# Mutating a nanobody against an Arthrobacter MGMT family protein

Target, an MGMT family protein from Arthrobacter: MRQAVVEAVLDLAAIVPPGRVLSYGDVAELLEVGGPRLVGRIMSLHGDAAPWWRIIRADGSLPDELMARAVVHYRREGTPLAAPATGPAKVRMAQARWMPQDKEFTAIERLRHKVSEATDGMGA

Starting nanobody binder, numbered sequentially along the chain: QVQLQESGGGLVQAGGSLKLSCTASGLTLKDYTLGWFRQIARKKREFVASINSLLDLINYLDSVKGRFIISRDDAKNTLYLQMNSLKPEDTAVYYCAAADLFVYYPSAERFAYWGQGTQVTVSS

Predicted starting complex, target first:
Amino acid sequence: MRQAVVEAVLDLAAIVPPGRVLSYGDVAELLEVGGPRLVGRIMSLHGDAAPWWRIIRADGSLPDELMARAVVHYRREGTPLAAPATGPAKVRMAQARWMPQDKEFTAIERLRHKVSEATDGMGA
Amino acid sequence: QVQLQESGGGLVQAGGSLKLSCTASGLTLKDYTLGWFRQIARKKREFVASINSLLDLINYLDSVKGRFIISRDDAKNTLYLQMNSLKPEDTAVYYCAAADLFVYYPSAERFAYWGQGTQVTVSS
């Protein structure tokens, strides 16, 4: 059960295209799993090989040490950033937030169903 | 009967290049998520690169990004790994592997079919 949720979150993270992001809450909503805290924990514990910089807080931020590493990726990928005169860079969520298209939406629906089947199988 | 066969390994000086090939019989590589993994003795297999045709996804281990290029030739049913700017730490046995097309995050335990491996040795 928990493994199916972890795999779905990591699979969704892997689908997000360069230059785009989702919030932790977006992921939780698309997969119909727990909440943004669960997604954040999964990314923290298991996300090293995934494009972790594409799954972020709703305000466009990451923890400072992660944001410093993430900025390298954002500049390479052309991700819209806000860089205020003081304070850390943030992703411009209004411009960068990913909107899945037909094939990607179908893939996300399949991930959601796999999670639902795994949790329903536990109810017996 | 499914078989994956790697070739193209060998000894190369640091800074050099190699191109690995993986040919398949018994499956059409386009219909699978494909990956390259590597293994140093007594350590677990490490993800190197993956390619998925359903969503046109390519992923790399951070330490090889920009140096290695995964590609596929569907007419030859062959997977490739172009390895440039090789370093001694790239020394390993390299495996090609195939997983369900709906696997997007490429952890090794999700791959069902494996080649026998080809040795790459990078001298300093």
């Amino acid at each position: 059960m928990r493994q199916a949720v972890v795999e779905a979150v990591l699979d969704l993270a892997a689908i997000v295209p360069p230059g785009r992001v989702l919030s932790y809450g977006d992921v939780a909503e698309l997969l119909e799993v727990g909440g943004p805290r669960l997604v954040g924990r999964i990314m923290s514990l298991h996300g090293d090989a995934a494009p972790w910089w594409r799954i972020i807080r709703a305000d466009g931020s990451l923890p400072d040490e992660l944001m410093a590493r993430a900025v390298v990726h954002y500049r390479r990928e052309g991700t819209p950033l806000a860089a205020p005169a003081t304070g850390p860079a943030k992703v411009r969520m209004a411009q960068a937030r990913w909107m899945p298209q037909d094939k990607e939406f179908t893939a996300i629906e399949r991930l959601r169903h796999k999670v639902s089947e795994a949790t329903d199988g536990m109810g017996a | 009967q499914v078989q994956l066969q790697e070739s193209g390994g060998g000894l190369v000086q640091a800074g050099g290049s190699l191109k690995l090939s993986c040919t398949a019989s018994g499956l059409t590589l386009k219909d699978y998520t494909l990956g390259w993994f590597r293994q140093i003795a007594r350590k677990k297999r490490e993800f190197v690169a993956s390619i998925n045709s359903l969503l046109d996804l390519i992923n790399y281990l951070d330490s090889v990004k920009g140096r290695f290029i995964i590609s596929r030739d569907d007419a030859k049913n062959t997977l490739y790994l172009q390895m440039n700017s090789l370093k001694p730490e790239d020394t390993a046995v390299y495996y090609c592997a195939a997983a369900d097309l709906f696997v997007y995050y490429p952890s090794a335990e999700r791959f069902a079919y494996w080649g026998q491996g080809t040795q790459v040795t990078v001298s300093s």

All structures and binding outcomes here come from prediction, and none has been measured.

## The CDR2 and CDR3 loops

Trial 1. Binder Phe102 rests against target Arg110, and binder Tyr105 against target Leu10, Asp11, Ala49 and Ala50. What does p.Phe102Tyr + p.Tyr105Ala do in CDR3?

Prediction: It scores about level with the starting design, which remains the reference, the basis of each trial until a variant scores above it. Tyr102 keeps its partner, while Ala105 retains only the Leu10 contact and a backbone hydrogen bond to Asp11. The ring at 105 may be dispensable.

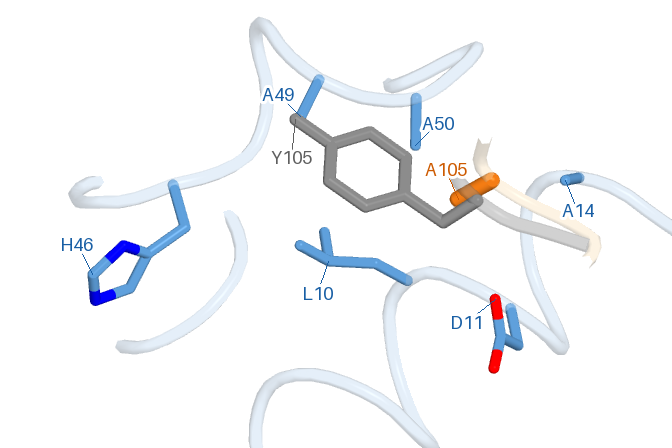
Close-up of p.Tyr105Ala, old side chain gray and new orange, with target Leu10, Asp11, Ala49 and Ala50 in blue. The close-ups each come from a single predicted structure, whose polar contacts are dashed; the text goes by what most predictions agree on, which may be fewer bonds.

Trial 2. In CDR2, Leu55 nestles among target Ile15, Lys103, Glu104 and Ala107. How does p.Leu55Val fare?

Prediction: The variant is predicted to bind far more weakly. Valine only grazes Ile15, Lys103 and Ala107, and binder Leu54 and Leu57 lose their contacts too. Leucine's longer reach probably seats the whole loop.

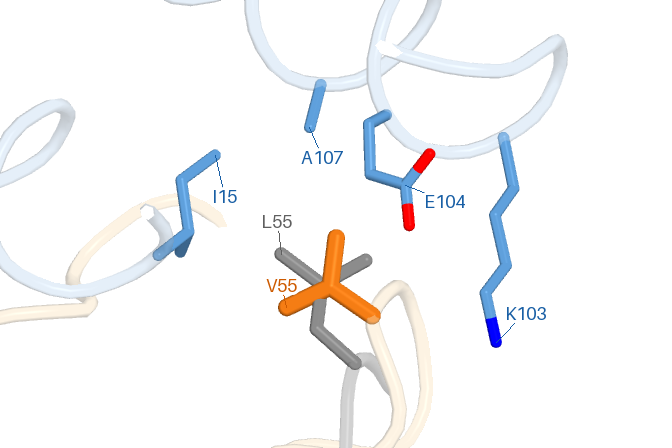
The p.Leu55Val mutation beside target Ile15, Lys103, Glu104 and Ala107.

Trial 3. CDR2's Leu57 touches target Ile15, while binder Tyr105 covers the patch around target Leu10. What comes of p.Leu57Gln + p.Tyr105Ala?

Prediction: The pair scores below the reference. Gln57 trades Ile15 for a hydrogen bond to the backbone of target Ala14, and Ala105 sheds the same contacts as before. Since trial 1 tolerated Ala105, the lost nonpolar contact at 57 is the likelier cause.

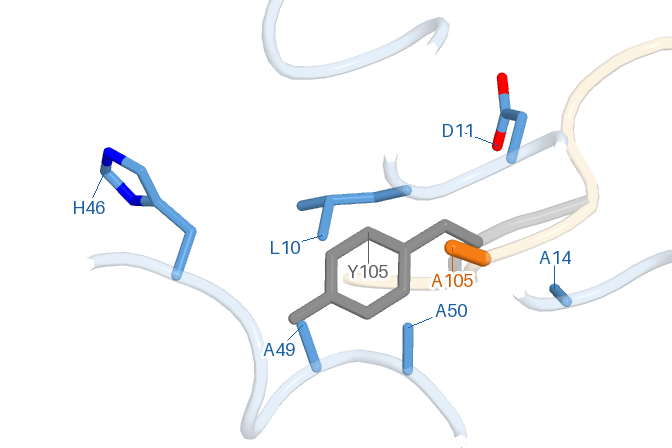
The p.Tyr105Ala mutation near target Leu10, Asp11, Ala49 and Ala50.

Trial 4. What if p.Leu57Tyr alone replaces that leucine beside target Ile15?

Prediction: This design is inferior by the score. Tyr57 lies against target Ala14 and hydrogen-bonds to its backbone, which apparently does not make up for leaving Ile15.

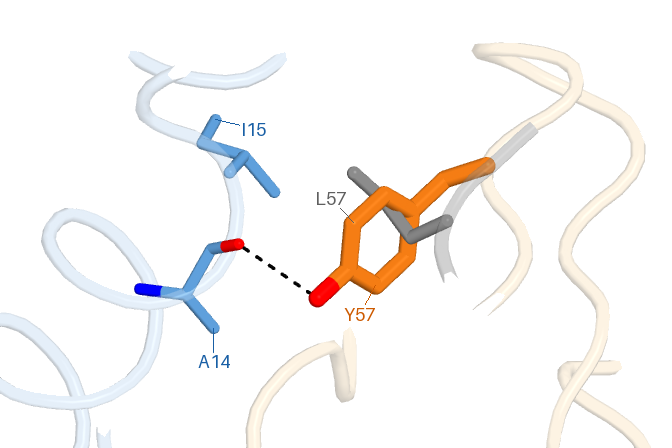
The p.Leu57Tyr mutation with target Ala14 and Ile15.

Trial 5. CDR2's Leu54 makes a backbone hydrogen bond to target Lys103, and binder Phe102 meets target Arg110. What is the effect of p.Leu54Ile + p.Phe102Trp?

Prediction: The score is essentially unchanged. Both contacts persist, plausibly because a backbone bond needs no particular side chain and either ring can lie against arginine.

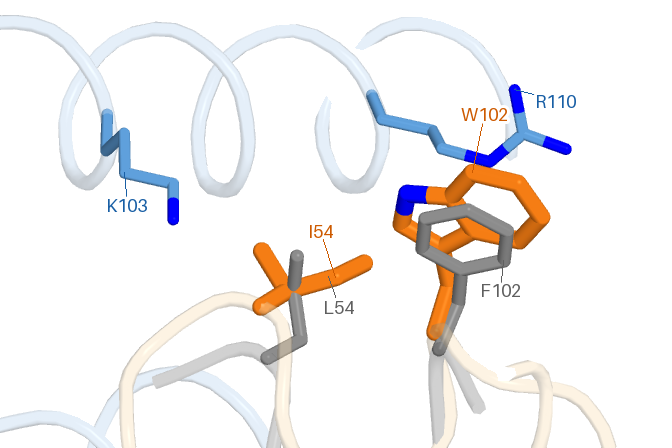
The p.Leu54Ile + p.Phe102Trp mutations with target Lys103 and Arg110.

Trial 6. With binder Phe102 on target Arg110 and binder Tyr105 on the target's Leu10 patch, how does p.Phe102Val + p.Tyr105Trp compare?

Prediction: It is predicted to bind more weakly. Trp105 keeps tyrosine's contacts, Val102 adds target Leu111 and Lys114, and binder Leu54 and Tyr104 gain interactions with target Ala107. However, binder Leu57 leaves target Ile15, which may outweigh these gains. Neither mutation can be blamed individually.

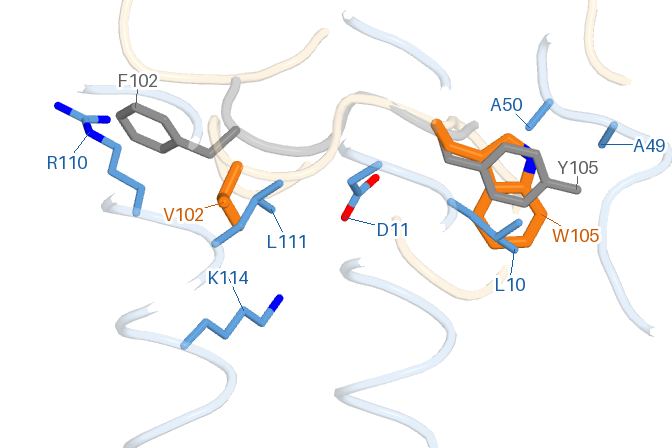
The p.Phe102Val + p.Tyr105Trp mutations with target Leu10, Asp11, Arg110, Leu111 and Lys114.

## Opposite target Glu7 and Asp11

Trial 7. The binder's own Arg110, in CDR3, touches target Glu7 and forms a salt bridge with target Asp11, while sitting near the similarly charged target Lys114. What happens with p.Arg110His?

Prediction: It scores far below the reference, and the binder cannot be placed reliably. Histidine is shorter and mostly neutral, so it probably cannot sustain the salt bridge.

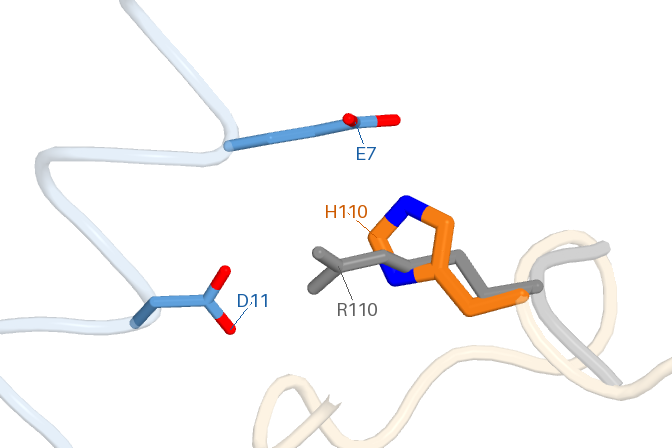
The p.Arg110His variant overlaid on the reference pose, with target Glu7 and Asp11.

Trial 8. What about p.Leu54Ile + p.Arg110Tyr, changing the residues bonded to target Lys103 and Asp11, respectively?

Prediction: The design is greatly inferior by the score. No dependable binding arrangement emerges. Ile54 was tolerated in trial 5, so suspicion falls on the uncharged Tyr110.

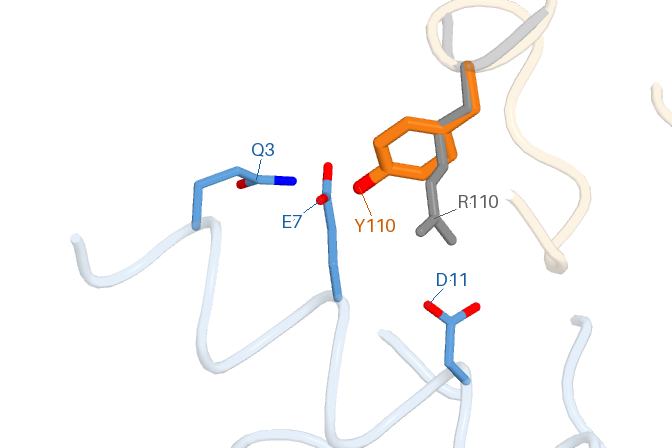
The p.Arg110Tyr mutation superimposed on the reference pose, near target Gln3, Glu7 and Asp11.

Trial 9. Binder Tyr105 and Arg110 both contact target Asp11. Where does p.Tyr105Val + p.Arg110Tyr land?

Prediction: This pair scores far below the reference, and its placement is uncertain. Losing the salt bridge could again explain this, though Val105 may contribute.

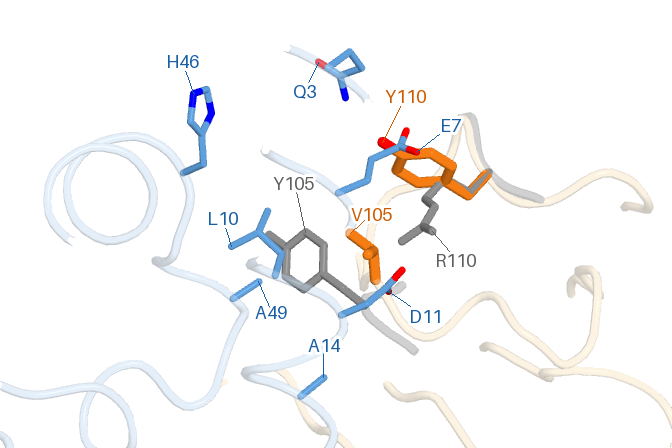
The p.Tyr105Val + p.Arg110Tyr variant laid over the reference pose, with target Glu7, Leu10, Asp11 and Ala49.

Trial 10. How does p.Leu54Ala + p.Arg110Leu do, given the old residues' backbone bond to target Lys103 and salt bridge to target Asp11?

Prediction: The nanobody is predicted to bind much more weakly. Its contacts cannot be assigned, but leucine offers hydrocarbon without charge, probably a poor match for two acidic residues. The effect of Ala54 is not isolated.

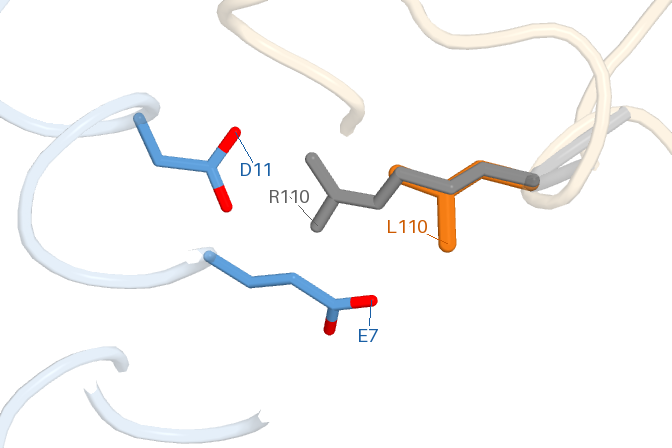
The p.Arg110Leu mutation placed on the reference pose, beside target Glu7 and Asp11.

## Around target Ile15

Trial 11. CDR3's Tyr104 presses against target Asp11, Ile15 and Ala107, with a backbone hydrogen bond to Asp11. What does p.Tyr104His bring?

Prediction: It is far inferior by the score. The model settles on no clear complex. A smaller, more polar ring likely covers the nonpolar Ile15 and Ala107 poorly.

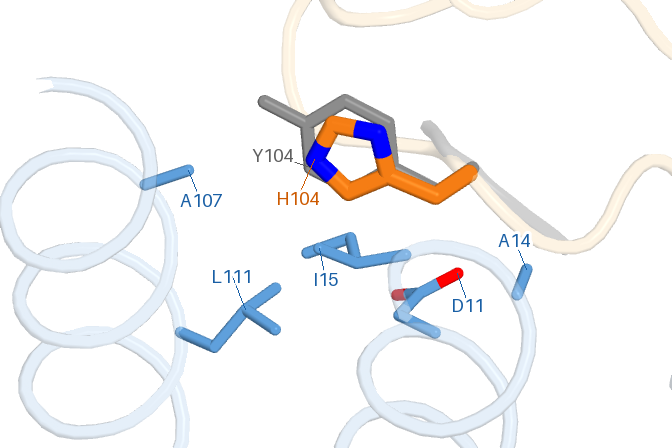
The p.Tyr104His mutation among target Asp11, Ala14, Ile15, Ala107 and Leu111.

Trial 12. Binder Leu55 sits among target Ile15, Lys103, Glu104 and Ala107, and binder Phe102 against target Arg110. What follows from p.Leu55Phe + p.Phe102Leu?

Prediction: Much weaker binding is predicted, with no trustworthy geometry. Phe55 may be too bulky, or position 102 may need its ring; this trial cannot separate the two.

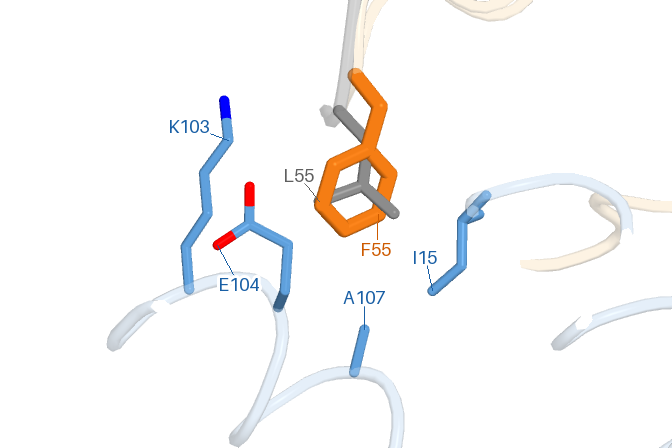
The p.Leu55Phe mutation with target Ile15, Lys103, Glu104 and Ala107.

Trial 13. How does p.Leu57Met + p.Arg110Ala perform, replacing one partner of target Ile15 and one of target Glu7 and Asp11?

Prediction: The variant scores far below the reference. Its position is unresolved, as with every other replacement of binder Arg110, so the missing arginine is the likely cause and little can be said of Met57.

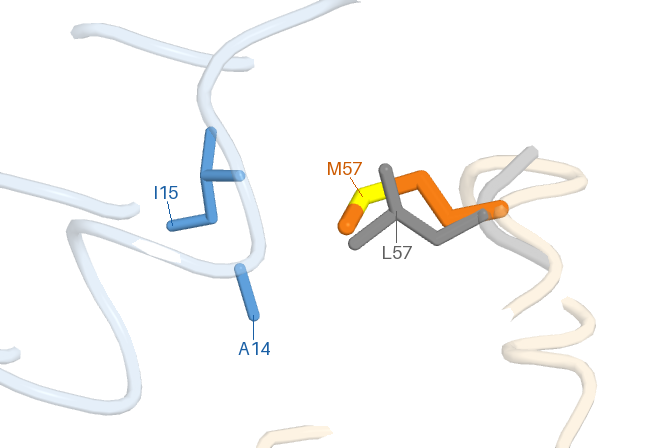
The p.Leu57Met mutation overlaid on the reference pose, with target Ala14 and Ile15.

## The contact loops and their surroundings

Trial 14. CDR1's Leu34 has no consistent contact with the target. What does p.Leu34Val do?

Prediction: It scores about the same as the reference and is not kept. Val34 also makes no lasting contact, which may be why the change matters little.

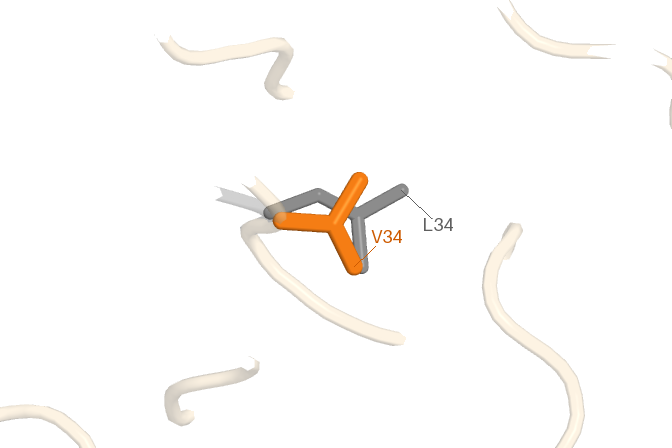
The p.Leu34Val mutation, with no target residue near enough to draw.

Trial 15. What if p.Tyr104Lys replaces the ring lying against target Asp11, Ile15 and Ala107?

Prediction: The binder is predicted to bind far more weakly. It finds no convincing placement. Although lysine could in principle pair with Asp11, this spot seems to need a broad, largely nonpolar ring.

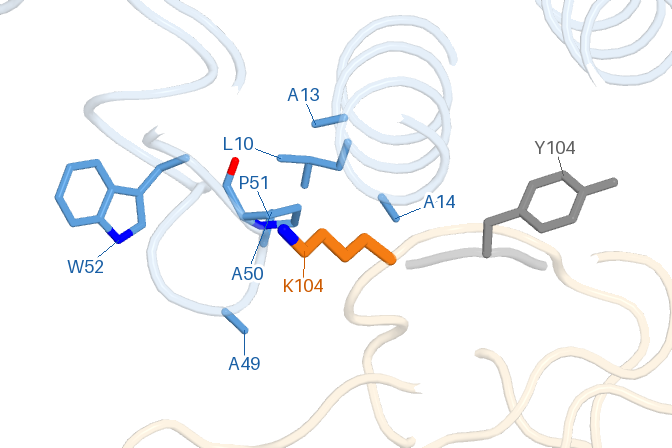
The p.Tyr104Lys variant superimposed on the reference pose, with target Leu10, Ala14, Ala49, Ala50 and Trp52.

Trial 16. Neither Leu34 in CDR1 nor Leu101 in CDR3 regularly touches the target. How does p.Leu34Val + p.Leu101Ile fare?

Prediction: It scores above the reference and takes its place, so both mutations carry forward. Neither new residue steadily meets the target, leaving the gain unexplained by contacts. As Val34 alone changed little, Ile101 or the combination may help, perhaps by shaping CDR3.

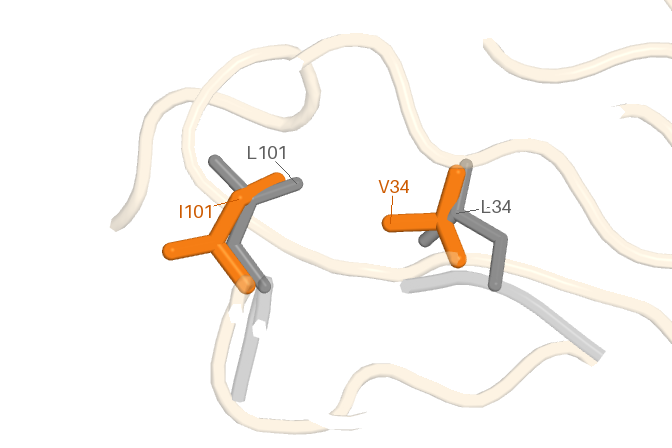
The p.Leu34Val + p.Leu101Ile mutations, with no target residue close enough to show.

Trial 17. What results when p.Leu55Asp replaces the leucine among target Ile15, Lys103, Glu104 and Ala107?

Prediction: By the score, it is far inferior to the new reference. No reliable complex is modelled. A short, charged side chain probably suits neither the nonpolar Ile15 and Ala107 nor the acidic Glu104, despite the nearby Lys103.

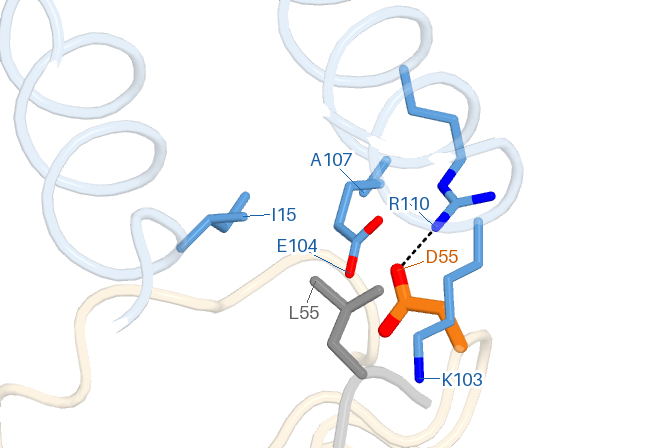
The p.Leu55Asp mutation with target Ile15, Lys103, Glu104, Ala107 and Arg110.

Trial 18. Binder Tyr104 still lies against target Asp11, Ile15 and Ala107. What happens when p.Tyr104Phe removes its hydroxyl?

Prediction: The design is predicted to bind more tightly and becomes the reference. Phe104 keeps those contacts and the backbone bond to Asp11, and adds target Leu111. Binder Arg110 gains a salt bridge with target Glu7, and framework Lys65 is no longer near the like charge of target Arg76. The less polar ring probably settles better into this hydrophobic patch.

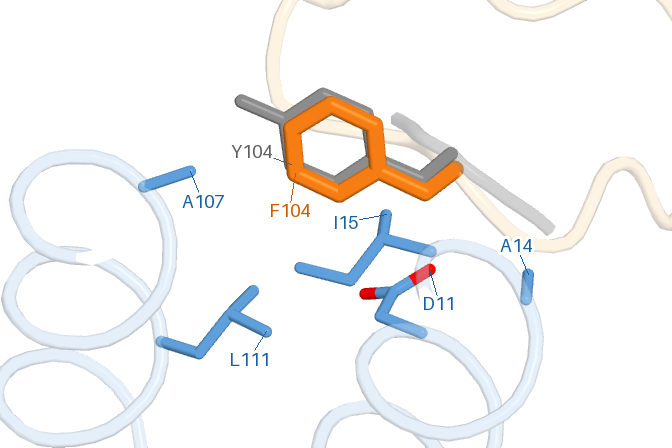
The p.Tyr104Phe mutation among target Asp11, Ala14, Ile15, Ala107 and Leu111.

## The whole interface

The best design overall carries p.Leu34Val + p.Leu101Ile + p.Tyr104Phe and scores far above the start, with a confidently predicted interface.

Its sequence: QVQLQESGGGLVQAGGSLKLSCTASGLTLKDYTVGWFRQIARKKREFVASINSLLDLINYLDSVKGRFIISRDDAKNTLYLQMNSLKPEDTAVYYCAAADIFVFYPSAERFAYWGQGTQVTVSS

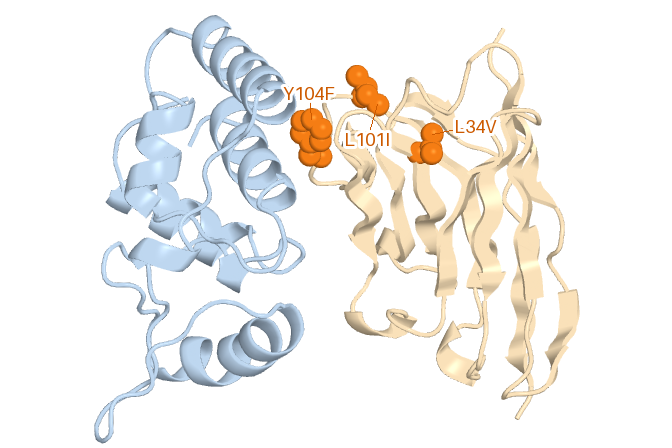
The final complex, target pale blue and binder pale orange, with side chains that differ from the start as orange spheres.

The predictions favor a binder that covers target Ile15, Ala107 and Leu111 with nonpolar side chains and meets target Glu7 and Asp11 with a positive charge. Three binder positions appear to carry the interface: leucine at 55, phenylalanine at 104 and arginine at 110. Binder Leu57 supports them at target Ile15, and in the final model binder Asp56 forms a salt bridge with target Lys103.

Elsewhere in the binder, paired mutations suggest tolerance for isoleucine at 54, other aromatic rings at 102 and alanine at 105, while Val34 with Ile101 is favored without steady target contact. The predictions argue against replacing binder Arg110, putting histidine or lysine at 104, using glutamine or tyrosine at 57, and making 55 shorter, acidic or possibly bulkier.